# Shaping a minibinder for FlgF, swap by swap

The target is the flagellar basal-body rod protein FlgF from Pseudomonadota: MQNNSIYVGLSSLITLERRMDAIAHNVANASTVGFRGEGTKFDTIVSDKASDDVSFATAGKSYIRTEAGPLIKTDNPLDVAVKGDAWMSFSTPQGQVYSRDGRMKMLSTGDPVSVTGNAILDVGGAPIVLNPGGGAPRISSDGAIYQNGVQVGAIGLYTIPADADLAYAGTSGVIPSKPAQPVVDDNSVGVVQGMIEGSNVDAMTEMTRLISISRAFEQVNNLLSQQEATVSEAIKTLGSKNG

The starting binder has 64 residues: MTPAELIRFLQAGDYRKWIENLRRLLEAQGATEEERRAIDRLLELADKDPDAIWDAMEDFHRSR

This is the structural model for those sequences.
């Protein structure tokens, strides 16, 4: 009779709940521009007792997946997508936030803001300001913004250290645990005007994971039922009861 | 529709409702012709051979 079976069963239920929470968040944002889906890491728990070799995959902690979503052509001159491993930055009441959602709108003042009304930042962390009467901006691949052939600003791109933890901020933004760094002279990153980045959530994958969770719940329930029945049969044989 | 509700459909054997929710998610993301055909096949299996739905989903998922 394995004393570890109940521990494994309960740990598996906690793991399944964490997986469901991640799926719920991903499904809710499957069509959210610039959204980076929530993932769960699997950890192996290995018994340190020599009598048992129990190992199972467990969800350790949630993390934000950083794979890019698909590029979608919109032909809107106020839409940009980020190319490469970099982020646009916005000024919010919570501080400087980073996002792959490059949809912009113009205020009546001519200032560009995110669709949620937050100022878009340059490499110095300053809000970008455009000329109200300067017409539709042209945005070059390095992020430079032109109106009537004259550069009037530039979109700041930022890299986030690979070892930083990311936390969600707003709809599709993130806040890193370590300072993001502005991109200077890096041809591997840029922007594309007239495009947006879709979510990196794959609805088919998320729904397939629900099937796996349903099967895992059934397996855990079967394991717990077998453990209870085995203990109950042993108790009947010995004339004692264990509840 | 929450993931817990969708799992409840699977556990109750209500595969048609589960597949219809998958259709809604795929359409919201701009479903491809291949995905629409897969949904139609899954709905057919829900009526004729529900035990085959899991294998059909895995096959389609792998083929993408």

The site joins two stretches of FlgF. One includes helical M20, A24, V27 and A28, followed by a loop with A30. The other runs from a loop around V201 into a helix, where nonpolar M204, M207, L210 and I211 alternate with polar residues such as T205, T208 and R215. The binder faces them with helices 1, 2 and 4.

Every structure and every effect on binding described here comes from computation, not experiment. Each mutant is compared with the parent, meaning the best design up to that point.

## 1. Q to M at position 29

Swapping Q for M in binder helix 2 reduces predicted binding. The glutamine hydrogen bonds to the target's backbone at A30, V201 and A203, linking both stretches of the site. Methionine has a similar length but no amide, and the mutant cannot be placed on the target with confidence. Losing those bonds is the likely cause, and Q stays.

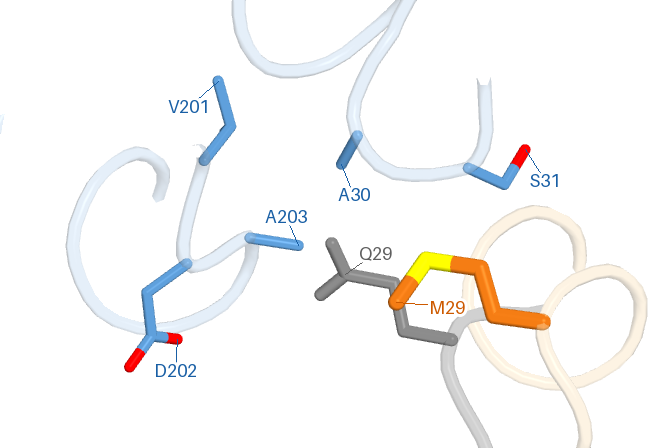
Q to M at position 29 near target A30, V201 and A203, with the old side chain gray, the new one orange and target residues blue. The close-ups each come from a single predicted structure, whose polar contacts are dashed; the text counts only contacts that most of the models share.

## 2. N to F at position 21

With F in place of N in helix 2, predicted binding is essentially unchanged. The asparagine only grazes target M207, whereas the ring rests against target V27. Meanwhile, binder L25 loses its contact with V27, and binder Q29 its packing against target A30. These changes may cancel out, and the parent stays as it is.

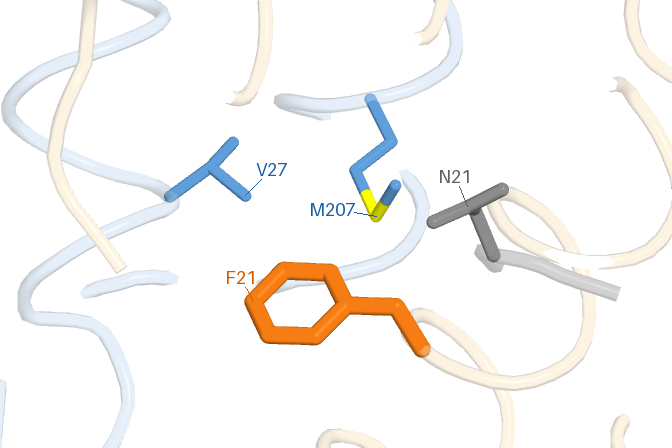
N to F at position 21, with target V27 and M207.

## 3. W to N at position 54

This helix 4 mutant is predicted to bind worse. The tryptophan lies against target I211 and R215, while the asparagine version yields no reliable bound arrangement. A short polar side chain is probably a poor partner for isoleucine and the hydrocarbon stem of arginine. The swap is dropped.

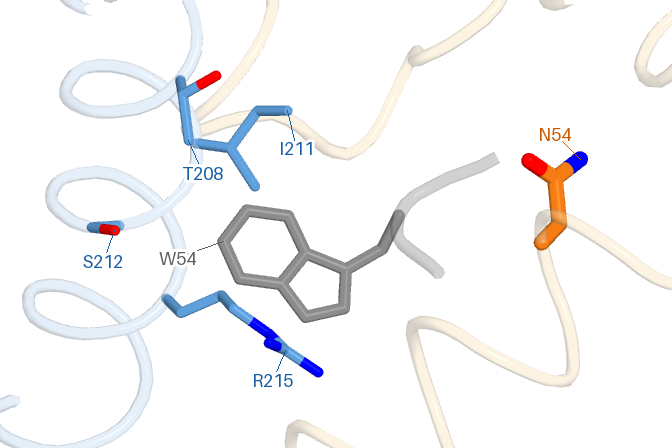
W to N at position 54, laid onto the parent's pose beside target I211, S212 and R215.

## 4. A to V at position 4

Replacing A with V in helix 1 makes little difference to predicted binding. Valine reaches target M20, which alanine hardly meets, but binder M57 loses contact with target T208. A little extra nonpolar surface here seems to offer no net benefit, so the parent keeps A.

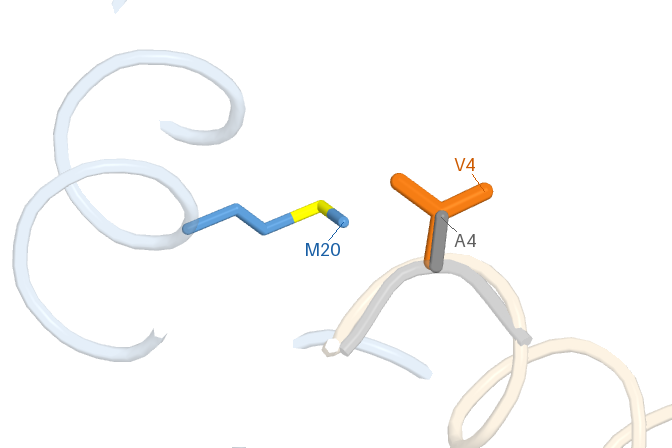
A to V at position 4, next to target M20.

## 5. I to V at position 7

Predicted binding holds about steady when this helix 1 isoleucine becomes valine. One carbon shorter, the side chain still touches target M20 and S214 but no longer reaches L210. Binder L6 also covers target L210, which may explain the tolerance. The parent retains I.

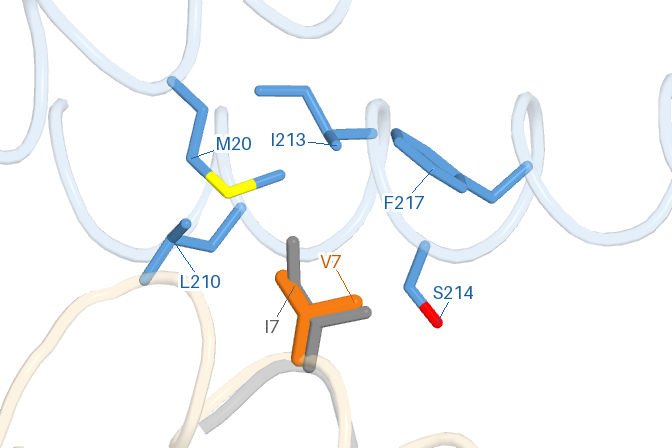
I to V at position 7, among target M20, L210 and S214.

## 6. W to P at position 18

Exchanging W for P in helix 2 brings a large predicted gain, and this mutant becomes the parent. The tryptophan presses against target M207 and I211, while proline merely brushes M207. The new contacts appear in helix 1, where binder P3 meets target A28, binder L6 meets target A24 and binder L10 meets target M207. Binder Q29 gives up its packing against target A30.

One reading is that the bulky ring holds the rest of the binder away from its best fit. Proline also restricts the backbone and may reshape the helix locally. This swap cannot separate the two effects.

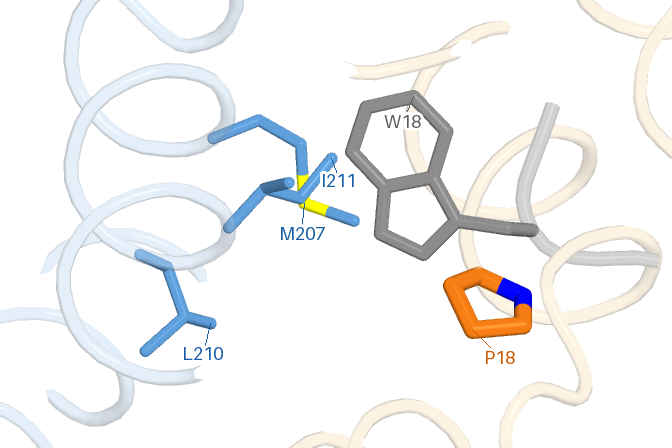
W to P at position 18, facing target M207, L210 and I211.

## 7. H to L at position 61

Leucine in place of this helix 4 histidine causes a large predicted loss. In the parent, the histidine touches target T205 and hydrogen bonds to it, but the mutant's placement is uncertain. A branched, wholly nonpolar side chain may suit this polar patch poorly, though the contacts do not establish the cause. H is retained.

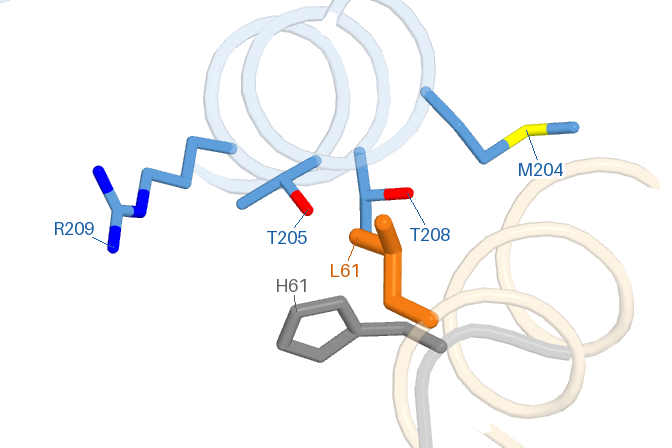
H to L at position 61, laid onto the parent's pose near target M204, T205 and T208.

## 8. P to F at position 18

Changing the new proline to phenylalanine sharply reduces predicted binding, so P stays. Where proline skims target M207, the ring engages M207, L210 and I211. Its neighbors pay for this: binder L6, L10 and L25 lose their contacts with target A24, M207 and A30, respectively.

Both aromatic residues at this position touch more of the target than proline does, and both fare much worse. That supports the idea that bulk here disturbs the wider fit.

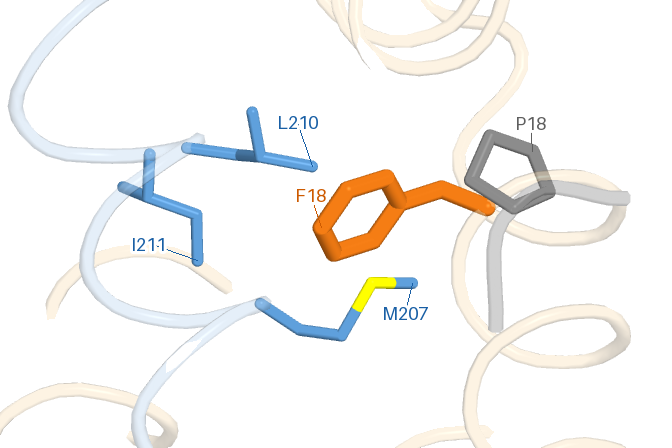
P to F at position 18, with the parent laid onto the new pose beside target M207, L210 and I211.

## 9. L to W at position 22

With tryptophan replacing leucine in helix 2, the mutant is predicted to bind far worse. The leucine nestles among target A203, M204 and M207, and no dependable complex emerges after the swap. Both side chains are hydrophobic, so size and shape are the probable trouble. The parent keeps L.

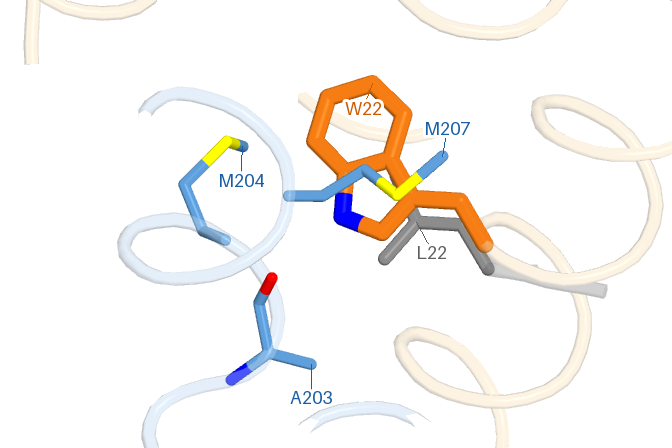
L to W at position 22, with target A203, M204 and M207.

## 10. N to F at position 21, with P18 in place

On the parent carrying P18, the N to F swap improves predicted binding and is carried forward. The asparagine scarcely reaches target V27, whereas phenylalanine covers both V27 and A28, a nonpolar patch suited to a ring. Elsewhere, binder R64 gains contact with target M204, and binder L10 loses target M207.

The same swap is neutral in mutant 2, and the two parents differ only at position 18. Proline perhaps seats the binder so that the ring can be useful. A swap's value can depend on its neighbors.

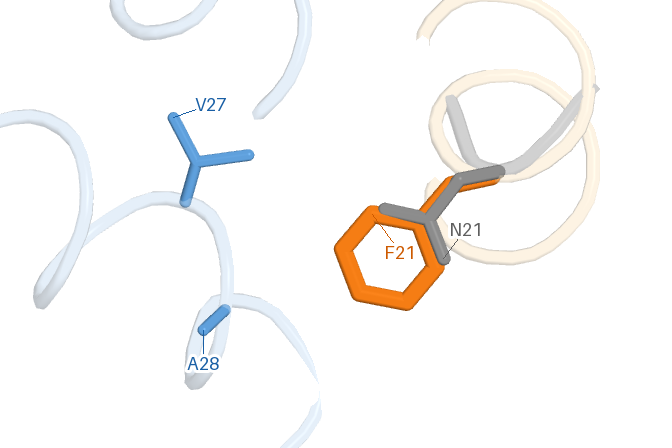
N to F at position 21, beside target V27 and A28.

## 11. L to Y at position 10

A large predicted loss follows the change from L to Y in helix 1. The leucine sits against target L210 and I211, while the tyrosine mutant has no trustworthy placement. A larger ring with a polar hydroxyl is probably hard to accommodate on this greasy surface. L remains.

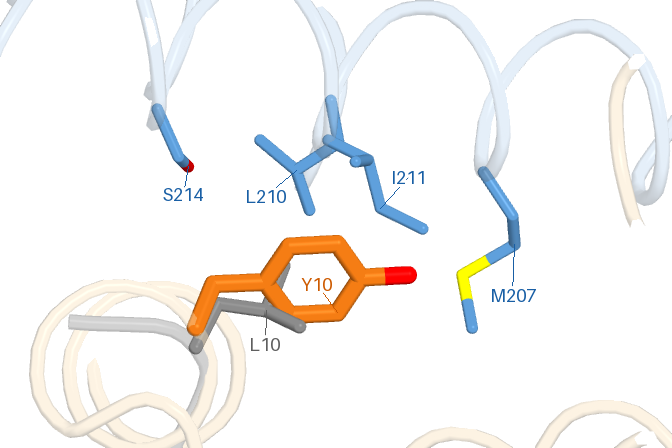
L to Y at position 10, near target M207, L210 and I211.

## 12. M to W at position 57

Predicted binding falls steeply when this helix 4 methionine becomes tryptophan, and the swap is discarded. Methionine contacts target M207, T208 and I211. Tryptophan keeps all of these, adds M204 and hydrogen bonds to T208, while binder Y15 loses its contact with target I211. The contacts alone do not explain so large a loss, although a rigid ring may crowd a space that flexible methionine fits.

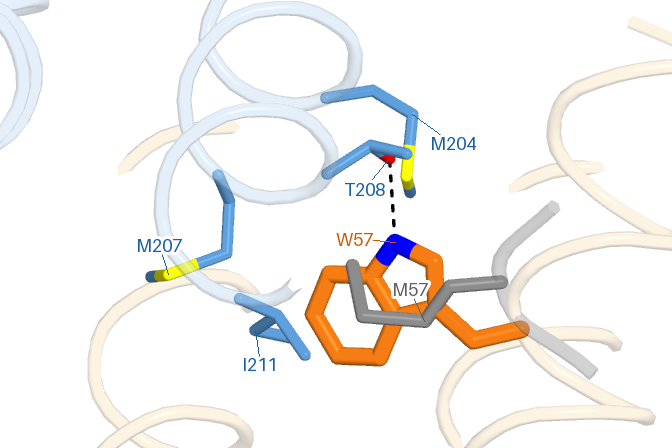
M to W at position 57, against target M204, M207, T208 and I211.

## 13. M to T at position 57

Threonine at the same position reduces predicted binding. It still touches target T208 and I211 but falls short of M207. Binder I53 picks up target I211 and binder H61 gains packing and a hydrogen bond with target T208, while binder R64 loses target M204. The additions apparently do not make up for methionine's long nonpolar reach, so M stays.

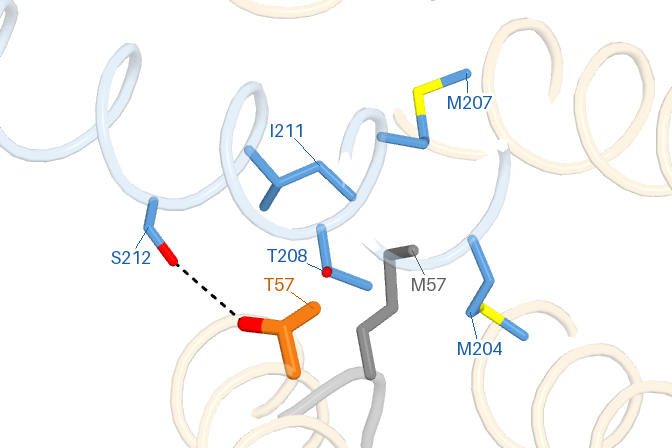
M to T at position 57, with target M207, T208 and I211.

## 14. W to L at position 54

The mutant with L in place of W is predicted to bind better and becomes the parent. By this stage the tryptophan contacts target S212 and R215. Leucine keeps both and adds I211. Target R215 also gains hydrogen bonds to binder Y15 and to the backbone of binder P50 and D51, although binder R64 loses target M204.

Leucine may leave room for the arginine to reach these partners. Unlike the asparagine of mutant 3, it trims the side chain while keeping it nonpolar.

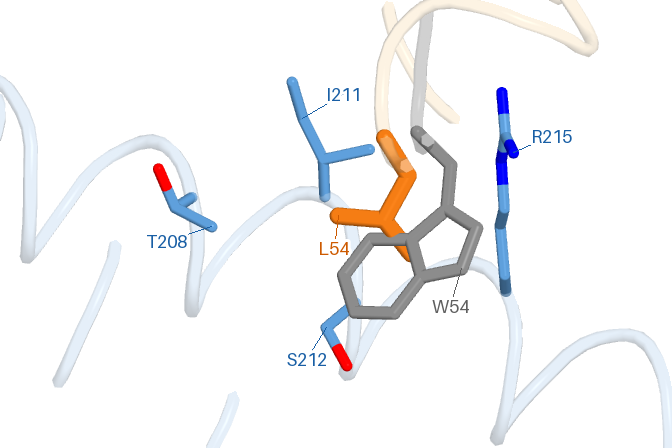
W to L at position 54, beside target I211, S212 and R215.

## 15. D to W at position 51

Swapping D for W in helix 4 leaves predicted binding about the same. The hydrogen bond to target R215 survives, as it comes from the binder's backbone. The ring also leans on R215, and binder L6 gains target A28, but these additions bring no clear advantage. The parent keeps D.

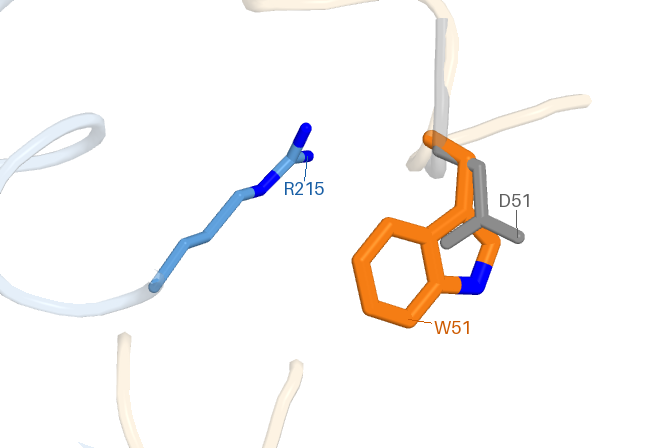
D to W at position 51, next to target R215.

## 16. H to S at position 61

Serine in place of histidine has no appreciable effect on predicted binding, and H stays. In this parent the histidine touches target M204, T205 and T208 and hydrogen bonds to T208. Serine makes no consistent contact, so those interactions appear dispensable. The loss in mutant 7 may therefore owe more to adding leucine than to removing histidine, though the parents differ.

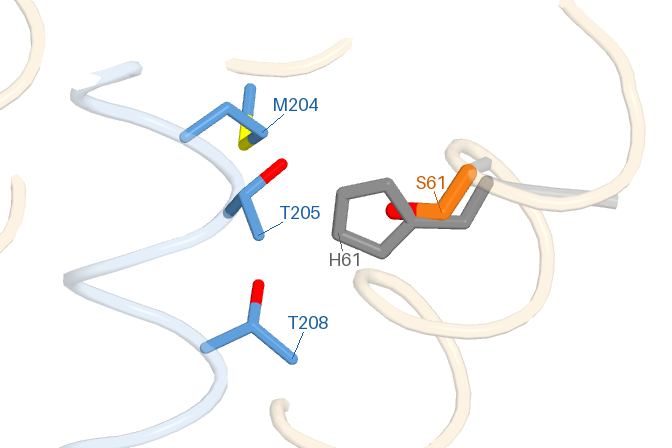
H to S at position 61, near target M204, T205 and T208.

## 17. L to A at position 22

Shortening this leucine to alanine greatly reduces predicted binding, and the swap is not kept. Alanine retains contact with target M207 but loses A203 and M204, probably leaving a gap. Together with the tryptophan of mutant 9, this suggests a space that needs a medium-sized nonpolar side chain.

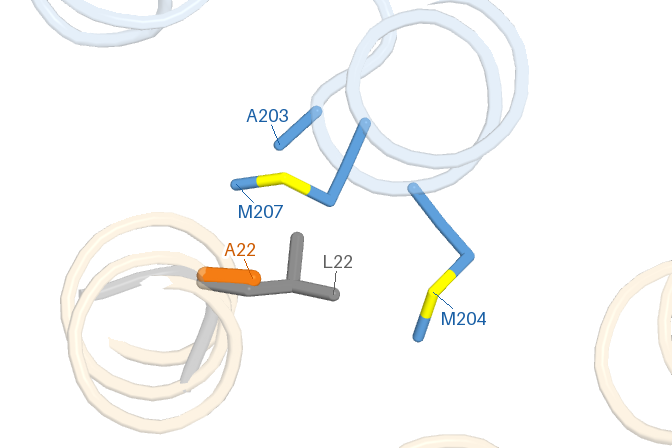
L to A at position 22, facing target A203, M204 and M207.

## The best design

Mutant 14 ranks highest and is predicted to bind far better than the starting binder. It combines W to P at position 18, N to F at position 21 and W to L at position 54.

Its sequence is: MTPAELIRFLQAGDYRKPIEFLRRLLEAQGATEEERRAIDRLLELADKDPDAILDAMEDFHRSR

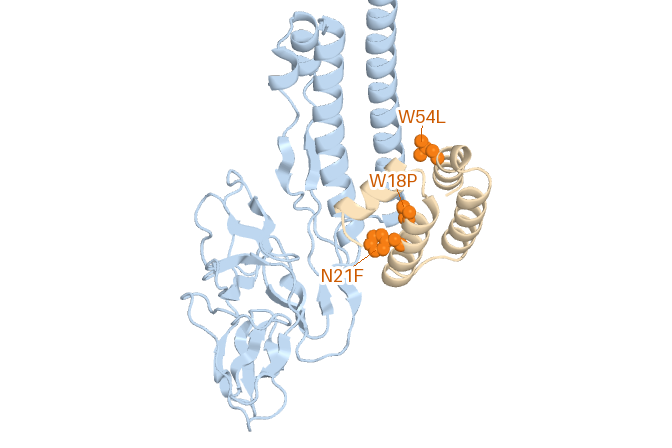
The final complex, with the target pale blue, the binder pale orange and the side chains that differ from the start as orange spheres.

## What FlgF wants from a binder

The predictions favor medium-sized nonpolar side chains along the target helix that carries M204, M207, L210 and I211. Binder L10, L22, L54 and M57 supply them. Beside these, the preferred pairing is a compact proline at binder position 18 and a phenylalanine at 21, which covers target V27 and A28.

Polar contacts flank this core in the model. At one end, binder Q29 offers an amide to the target's backbone at A30 and V201. At the other, binder Y15 and the backbone at positions 50 and 51 hydrogen bond to target R215. Binder positions 4, 7 and 51 tolerate the swaps tried, and 61 accepts either histidine or serine.

The predictions argue against aromatic bulk at binder positions 10, 18, 22 and 57, and against shortening 22 or 57. They also disfavor methionine at 29, asparagine at 54 and leucine at 61. Overall, they favor side chains that let their neighbors fit the target, even when a larger residue would touch more of it.